The target is a putative GNAT-family acetyltransferase from Lactobacillales.

Target sequence: MLEQAFQHSLFTVSAYDGEQLVGLLRAVGDGFSSVFIQDLLVFPSYQRQGIGRELVRQTLETFADVYQIQLVTEQSDKNLAFYRSLGFRELSDLNCTGLIYIGKSY

Starting nanobody, numbered sequentially along the chain: EVQLVESGGGLVQPGGSLTLSCAASGSFFRIIVYAWYRQAPGKKRELVAGIISDGGAHYADSVKGRFTISRDNAKNSVYLQMNSLRAEDTAVYYCAVARSFMASGWHWGQGTLVTVSS

Predicted starting complex, target first:
Amino acid sequence: MLEQAFQHSLFTVSAYDGEQLVGLLRAVGDGFSSVFIQDLLVFPSYQRQGIGRELVRQTLETFADVYQIQLVTEQSDKNLAFYRSLGFRELSDLNCTGLIYIGKSY
Amino acid sequence: EVQLVESGGGLVQPGGSLTLSCAASGSFFRIIVYAWYRQAPGKKRELVAGIISDGGAHYADSVKGRFTISRDNAKNSVYLQMNSLRAEDTAVYYCAVARSFMASGWHWGQGTLVTVSS
């Protein structure tokens, strides 16, 4: 299941320390009108060294002409400050909201 | 939201084996990375092994060939098979996970103690 999702991704960029993977960004979308950053992770001992910022920066550079680049992140002051510094805004600031389909939840 | 339950720690003699388990629950969002970290007294917490959704497993140099990480996606569980244990493997071992749809953020278990002593 997850293997198929990675094979169908629009874009991936990885960070390594030697041969050890230390960070990953994966994006999906059509690459013209919409790009969604699906995964961004940096392993804990490598955090706060600019790796996450560089992964996002490369993604934004690659898709500089795309109309909408979007993501979902945990709602915390730290995460919001990080993405705002890279040019993102909350959808609520634009009088919009995000919705997720959960099917049969109770 | 995410709850992690570690088990399998204990006292073992040098050269022995243990299997650590970690079961994740309470997550609506898919887990994309499972990792094991350890912290010995007076040391920094260090990565032992990680396994990513694309199937790649990664190991610290100090455990390569002795430890094996595996996962069971149906049970939202990760395992660490530890063989040929040495005194320097003595530490508290922590399960850690990262989720899909959360562009960052890690969740940690409470830890399980492994003691390797003759």
């Amino acid at each position: 299941m997850l293997e198929q999702a990675f094979q169908h991704s629009l874009f991936t960029v990885s960070a390594y320390d030697g041969e050890q993977l230390v960070g990953l960004l994966r994006a999906v979308g059509d690459g013209f009108s919409s790009v969604f950053i699906q995964d961004l992770l940096v392993f804990p001992s490598y955090q706060r060294q600019g790796i996450g910022r560089e992964l996002v920066r490369q993604t934004l550079e690659t898709f500089a002409d795309v109309y909408q680049i979007q993501l979902v992140t945990e709602q915390s002051d730290k995460n919001l400050a990080f993405y705002r510094s890279l040019g993102f805004r909350e959808l609520s600031d634009l009088n919009c909201t995000g919705l997720i389909y959960i099917g049969k939840s109770y | 939201e995410v709850q992690l339950v570690e088990s399998g720690g204990g006292l073992v003699q040098p050269g022995g084996s243990l299997t650590l388990s970690c079961a994740a629950s309470g997550s609506f969002f898919r887990i994309i990375v499972y990792a094991w970290y350890r912290q010995a007294p007076g040391k920094k917490r260090e990565l032992v092994a990680g396994i990513i959704s694309d199937g790649g497993a990664h190991y610290a140099d100090s455990v390569k060939g002795r430890f094996t990480i595996s996962r069971d996606n149906a049970k939202n569980s990760v395992y660490l098979q530890m063989n040929s244990l040495r005194a320097e493997d003595t530490a508290v071992y922590y399960c850690a996970v990262a989720r899909s749809f959360m562009a960052s953020g890690w969740h940690w278990g409470q830890g399980t103690l492994v003691t390797v002593s003759s």

All structures and binding effects here are computed estimates that experiments would have to confirm.

## Step 1: M102W and S104R

Problem: Two CDR3 residues grow larger, one gaining a positive charge. The starting binder has no reliable pose, so their original contacts are unknown. Hypothetically, would M102W and S104R make it worse or better at binding the target?

Solution: Worse, by prediction. The variant also lacks a reliable pose, leaving no contacts to explain the result. The starting design remains the running best.

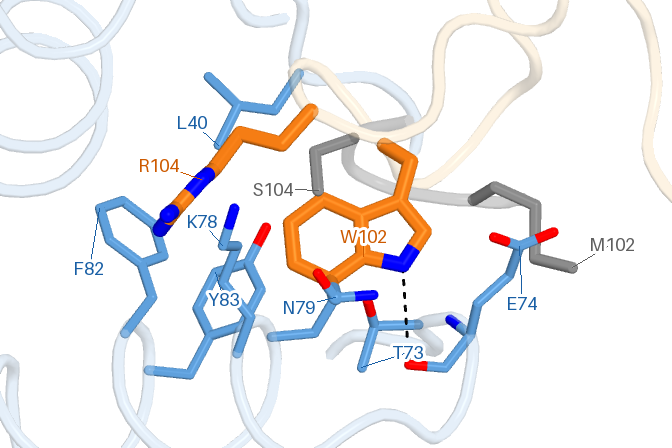
M102W and S104R near target L40, E74 and F82, with old side chains in gray, new ones in orange and target residues in blue. These views use one predicted model apiece and draw its polar contacts as dashes; the text goes by what most predictions agree on, which may be fewer bonds.

## Step 2: A103G

Problem: A103G removes a methyl group from CDR3, at a position with no established contacts. Is this variant going to bind worse?

Solution: No, it is predicted to bind better, and A103G is carried forward. The binder now has a defined pose, with G103 just grazing target L40 and L41. Glycine's small size or backbone freedom may let the loop settle.

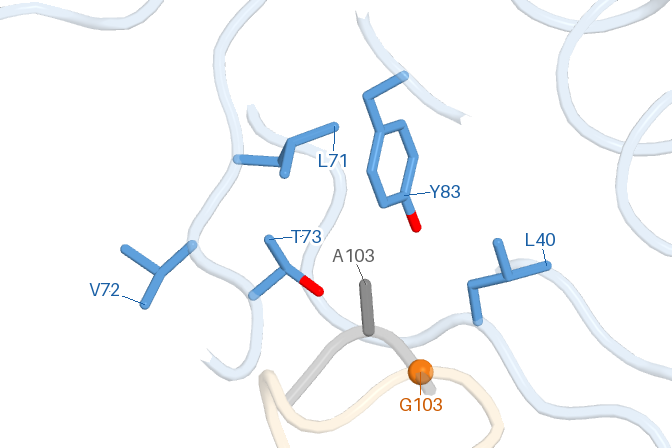
A103G with target L40, V72 and T73.

## Step 3: D54E

Problem: Binder D54, in CDR2, rests against target F6. D54E keeps the charge and adds one carbon. In which direction, if any, does binding change?

Solution: No change is predicted, and D54 stays. The glutamate finds no lasting partner, which suggests that the contact with target F6 contributes little.

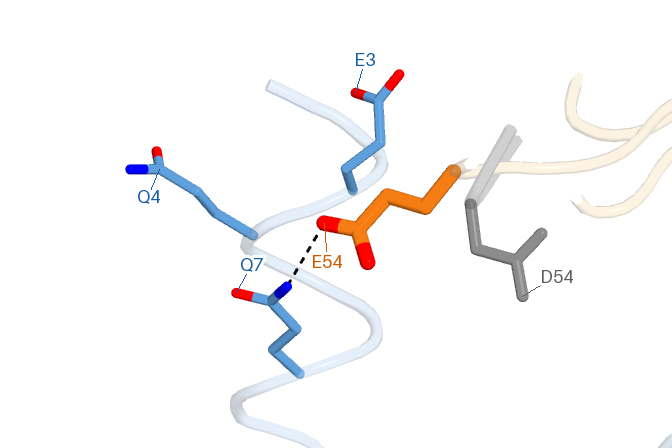
D54E near target E3, Q4 and Q7, with the old binder laid onto the new pose.

## Step 4: F28I

Problem: Binder F28, in CDR1, lies against target I100 and I102. Would the F28I variant bind better or worse than the running best?

Solution: Far worse, as modelled, so F28 stays. The variant can no longer be placed reliably on the target. Both side chains are hydrophobic, so the ring's reach or flat shape probably matters.

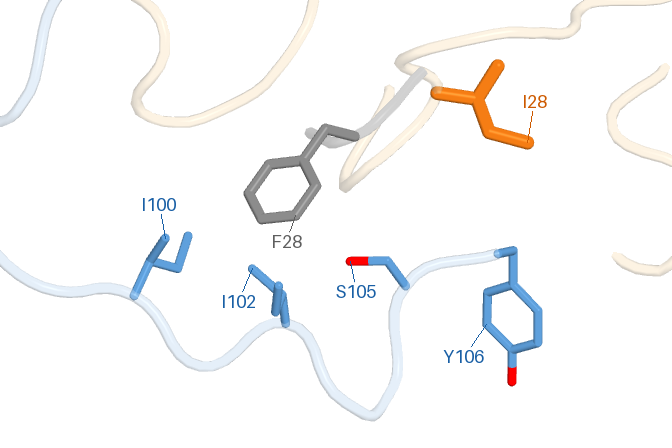
F28I beside target I100, I102 and Y106, with the variant laid onto the earlier pose.

## Step 5: W106H

Problem: Binder W106, in CDR3, hydrogen-bonds to the backbone of target V42 and sits against target F43 and P44. Where does the W106H variant land relative to the running best?

Solution: Far below it in predicted binding, with no dependable pose. Histidine can also donate a hydrogen bond, but its smaller ring probably cannot both reach the backbone and cover the neighboring surface. W106 is retained.

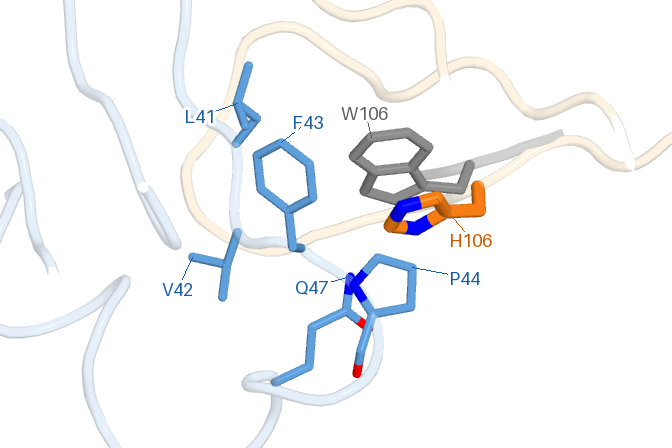
W106H beside target V42, F43 and P44, with the variant laid onto the earlier pose.

## Step 6: D54T

Problem: D54T replaces the CDR2 aspartate touching target F6 with a neutral, branched residue. Would this make the binder worse or better?

Solution: Worse, by prediction, and D54 stays. The pose becomes uncertain, so contacts offer no explanation. Since glutamate is tolerated, losing the charge or branching next to the backbone may be responsible.

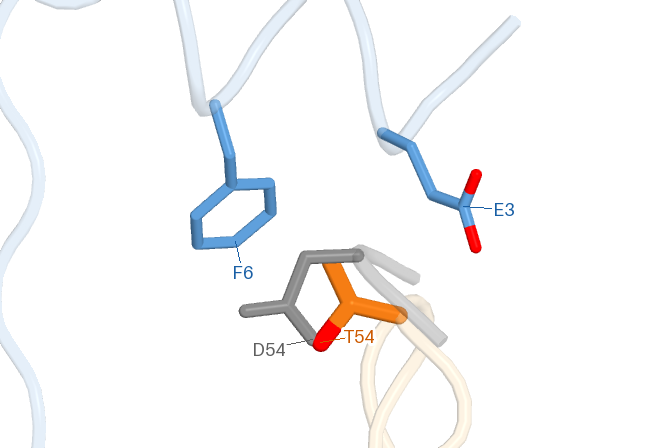
D54T with target E3 and F6.

## Step 7: S100R and G105S

Problem: In CDR3, S100 hydrogen-bonds to target D39 and the backbone of target Q38, while G105 has no consistent partner. Is the variant with S100R and G105S going to bind worse?

Solution: No, it is expected to bind better, and both substitutions are kept. R100 forms a salt bridge with target D39 and lies along Q38, although it approaches the like charge of target R26. S105 hydrogen-bonds to target E74. Elsewhere, binder R30 gains packing and a backbone-to-backbone hydrogen bond with target Y106. Engaging two acidic residues plausibly helps, but neither substitution can be credited alone.

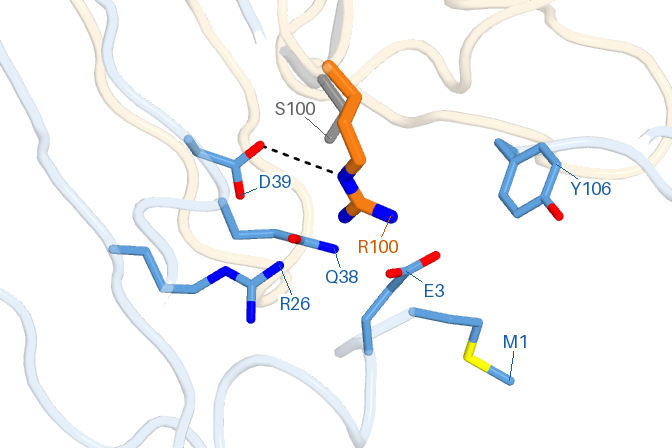
S100R among target R26, Q38 and D39.

## Step 8: V33I

Problem: Binder V33, in CDR1, touches the hydrophobic target residues L41 and F43. V33I adds one carbon. Which way, if at all, does binding move?

Solution: Sharply downward in the prediction, and no credible pose remains. Space here is probably so tight that a slightly larger side chain disrupts the fit. The running best is unchanged.

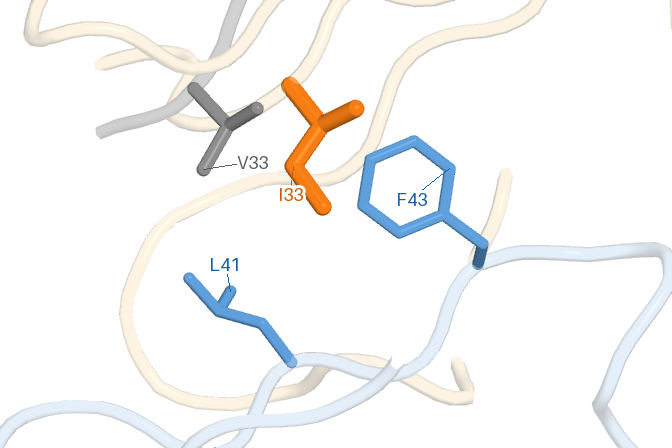
V33I with target L41 and F43.

## Step 9: S105T

Problem: Binder S105, in CDR3, hydrogen-bonds to target E74. S105T keeps the hydroxyl and adds a methyl group. Would this variant bind better or worse than the running best?

Solution: Neither; predicted binding is about the same. Threonine also bonds to target E74, and its methyl apparently adds little. S105 stays.

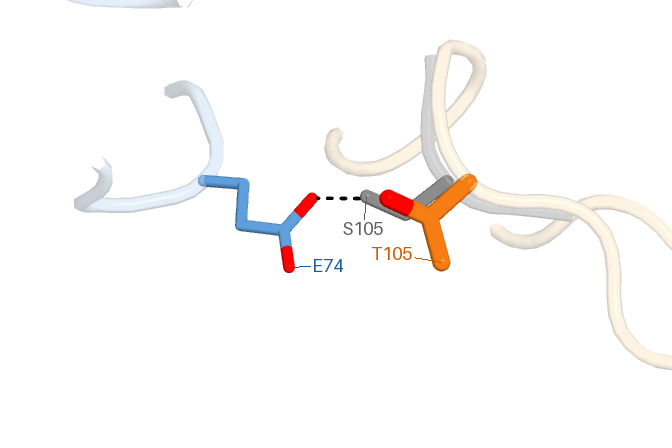
S105T beside target E74.

## Step 10: V33A

Problem: V33A trims the CDR1 side chain touching target L41 and F43 to a single methyl group. Where does this variant land relative to the running best?

Solution: Far above it in predicted binding, and V33A is carried forward. A33 still touches target L41, while binder A35 now meets target F43. Framework Y37 gains hydrogen bonds to the side chain and backbone of target S45. Together with V33I, this suggests that less bulk at position 33 lets a wider face of the nanobody close onto the target.

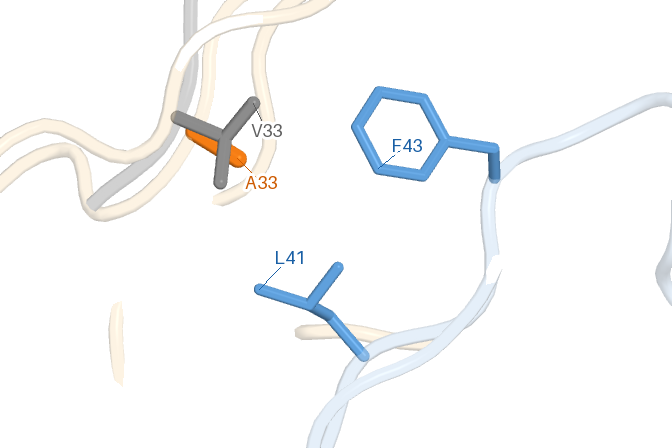
V33A with target L41 and F43.

## Step 11: R100G and F101W

Problem: In CDR3, R100 pairs with target D39, touches Q38 and sits near R26. Binder F101 rests on target F36 and V72, and its backbone bonds to that of target E74. Hypothetically, would R100G and F101W make binding worse or better?

Solution: Far worse, as computed, and neither is kept. G100 holds no lasting contact. W101 touches target V72 and I100, losing F36 and the backbone bond. A new salt bridge from binder R99 to target E74 apparently cannot compensate. Either substitution, or both, could be responsible.

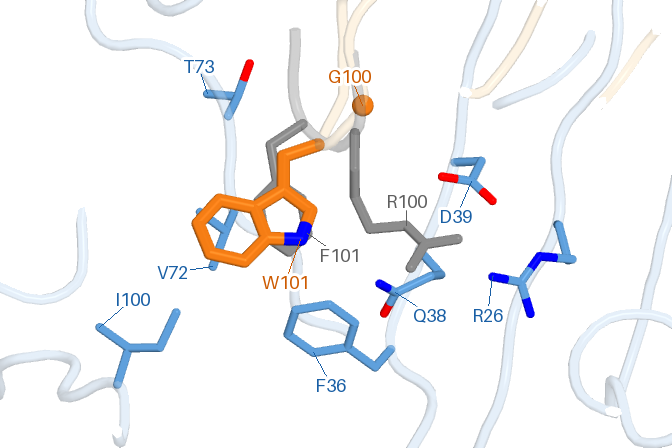
R100G and F101W among target F36, Q38, D39 and V72.

## Step 12: F28L and F101R

Problem: In the running best, CDR1's F28 touches target I102 and Y106, while CDR3's F101 engages target F36, V72 and the E74 backbone. Is the variant with F28L and F101R going to bind worse?

Solution: Yes, far worse by prediction, so both phenylalanines stay. L28 makes no sustained contact, and R101 only leans on target E74. Losing two areas of hydrophobic packing is the likely cause, though their shares cannot be separated.

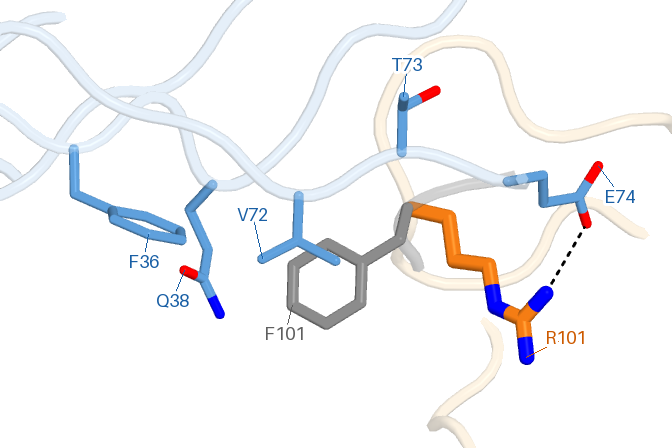
F101R near target F36, V72 and E74.

## Step 13: D54W and R100Y

Problem: CDR2's D54 touches target F6, and CDR3's R100 forms a salt bridge with target D39 beside Q38 and R26. With D54W and R100Y, what is the direction of any change in binding?

Solution: Downward: predicted binding deteriorates, and the pair is dropped. W54 spreads over target L2, F6, L24 and D39, while Y100 touches and hydrogen-bonds to target Q38. The salt bridge disappears, as does the contact between framework L47 and target F43. These losses may outweigh the added packing.

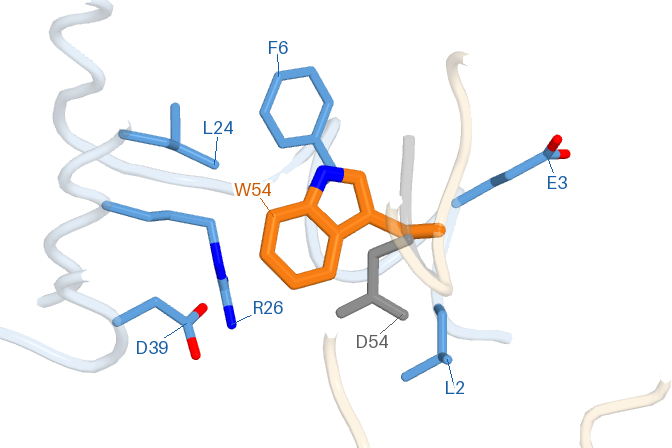
D54W among target L2, F6, L24 and D39.

## Step 14: S104H

Problem: Binder S104, in CDR3, uses its backbone to hydrogen-bond to target Q47. Would the S104H variant bind better or worse than the running best?

Solution: Neither, as modelled, and S104 stays. Histidine preserves the backbone bond and adds contacts with target L40 and F82. Those bring no evident gain, so the backbone may matter more here than the side chain.

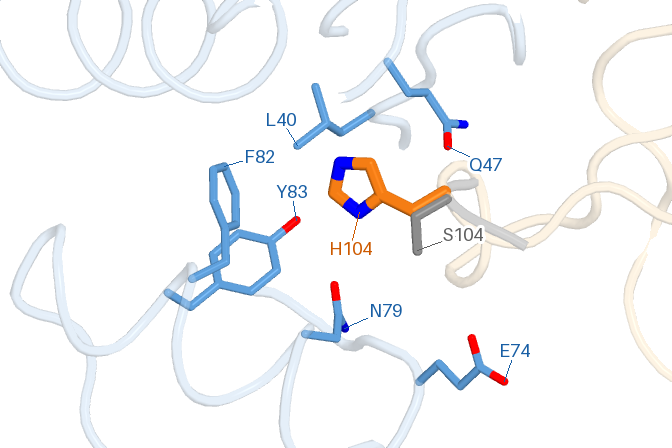
S104H with target L40, Q47 and F82.

## Step 15: F28I and R100G

Problem: F28I replaces the CDR1 ring lying against target I102 and Y106. R100G removes the CDR3 side chain engaging target Q38 and D39. Where does this variant land relative to the running best?

Solution: Far below it in the prediction, and neither substitution is kept. I28 has no stable partner, and G100 only brushes target Q38 and D39. Binder I32 loses target L41, binder F101 loses its backbone bond to target E74, and binder R30 nears the like charge of target R26. New links from binder R99 to target E74 and binder G103 to target L40 seem insufficient. F28I is already very damaging alone in step 4, so the cost of R100G remains unclear.

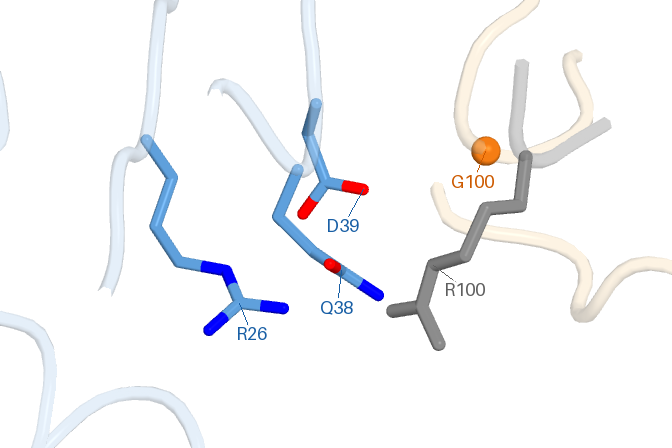
R100G near target R26, Q38 and D39.

## Step 16: G103L

Problem: Binder G103, in CDR3, lightly touches target L40, L41, V42 and Q47. Would adding a hydrophobic side chain through G103L make binding worse or better?

Solution: Worse, by prediction, so G103 stays. Leucine does settle against target L40 and L41, but binder A33 loses its own contact with L41. Glycine now outranks both alanine and leucine, suggesting that the loop needs flexibility or a close approach here.

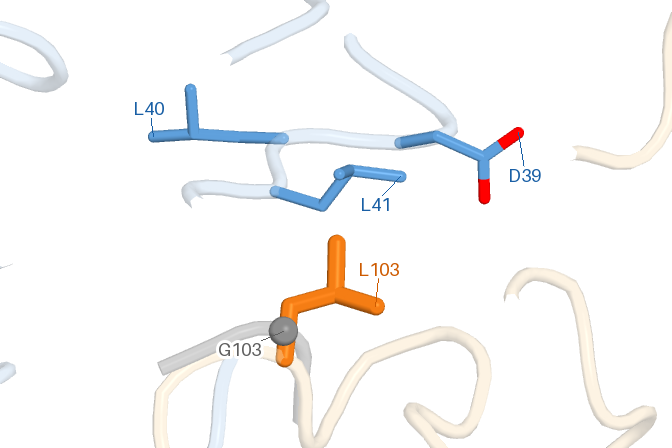
G103L beside target D39, L40 and L41.

## Step 17: H58S

Problem: Binder H58, in CDR2, lies against target Q20 and L21. H58S exchanges its ring for a small hydroxyl-bearing side chain. Is this variant going to bind worse?

Solution: No, it is predicted to bind better, and H58S is carried forward. S58 keeps both contacts, hydrogen-bonds to target Q20 through its backbone and side chain, and bonds to the backbone of target L21. The smaller residue probably lets these polar groups come within bonding distance.

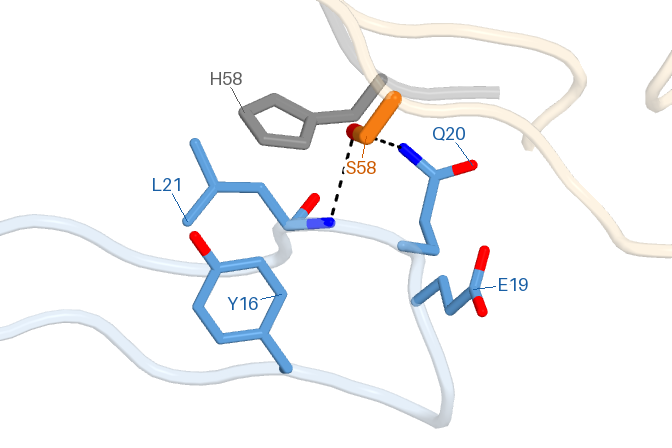
H58S with target E19, Q20 and L21.

## Step 18: W106E

Problem: CDR3's W106 covers target V42, F43 and P44 and bonds to the V42 backbone. W106E puts an acidic side chain there. In which direction, if any, does binding shift?

Solution: Steeply downward, as computed, and W106 stays. E106 merely skims target Q47 and K78. Binder S104 picks up a bond to the target V42 backbone, but binder S58 and A60 lose hydrogen bonds to target Q20. Removing the large ring seems to disturb even distant parts of the interface.

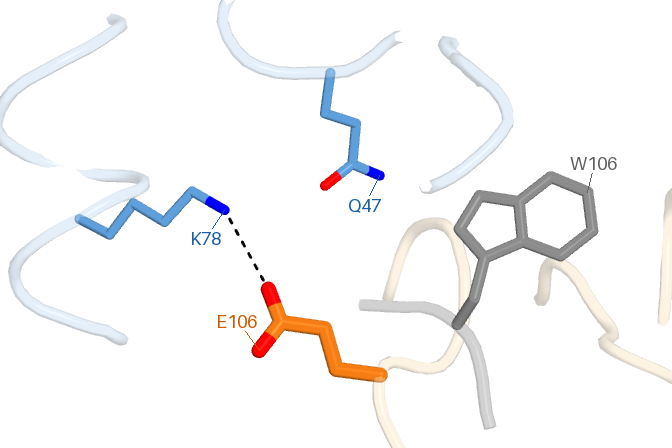
W106E near target Q47 and K78, with the old binder laid onto the new pose.

## Step 19: W106P

Problem: W106P replaces the same tryptophan, lying over target V42, F43 and P44, with a compact, rigid residue. Where does this variant land relative to the running best?

Solution: Far below it in predicted binding, so it is not kept. P106 touches only target P44, and the backbones of binder S58 and S104 lose their bonds to target Q20 and Q47, respectively. Like histidine and glutamate, proline probably cannot match tryptophan's combination of broad surface and hydrogen-bond donor.

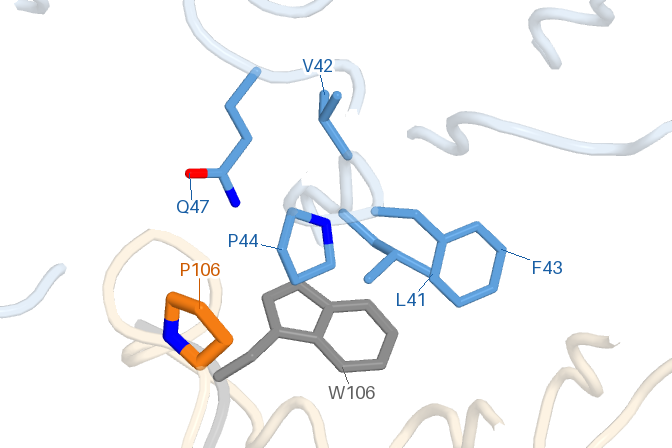
W106P with target V42, F43 and P44.

## What the predictions favor

The overall best design comes from step 17 and carries V33A, H58S, S100R, A103G and G105S. It has a confidently modelled interface and is predicted to bind far better than the starting nanobody.

Final sequence: EVQLVESGGGLVQPGGSLTLSCAASGSFFRIIAYAWYRQAPGKKRELVAGIISDGGASYADSVKGRFTISRDNAKNSVYLQMNSLRAEDTAVYYCAVARRFMGSSWHWGQGTLVTVSS

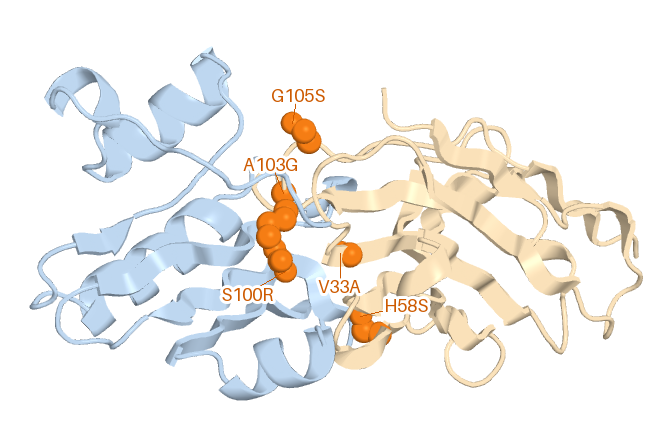
The final complex, with the target in pale blue, the binder in pale orange and side chains that differ from the start as orange spheres.

The predictions favor a binder that fits closely around the target stretch from L41 to S45. That means tryptophan at binder position 106, alanine at 33 and glycine at 103, with framework Y37, L47 and W108 extending the contact surface. Phenylalanine is favored at binder position 28, against target I102. It also appears to suit position 101, against target F36 and V72, although that evidence comes only from paired substitutions.

Among polar contacts, the predictions favor a small hydrogen-bonding residue at binder position 58, facing target Q20 and L21. Arginine at 100 and serine at 105 are favored as a pair, facing target D39 and E74, and threonine serves about equally at 105. Glutamate at binder position 54 and histidine at 104 are tolerated without benefit.

The predictions argue against replacing binder F28 or W106, adding bulk at positions 33 or 103, and placing threonine at 54. A larger side chain that touches more of this target is not enough to improve predicted binding, particularly when other binder residues lose their contacts.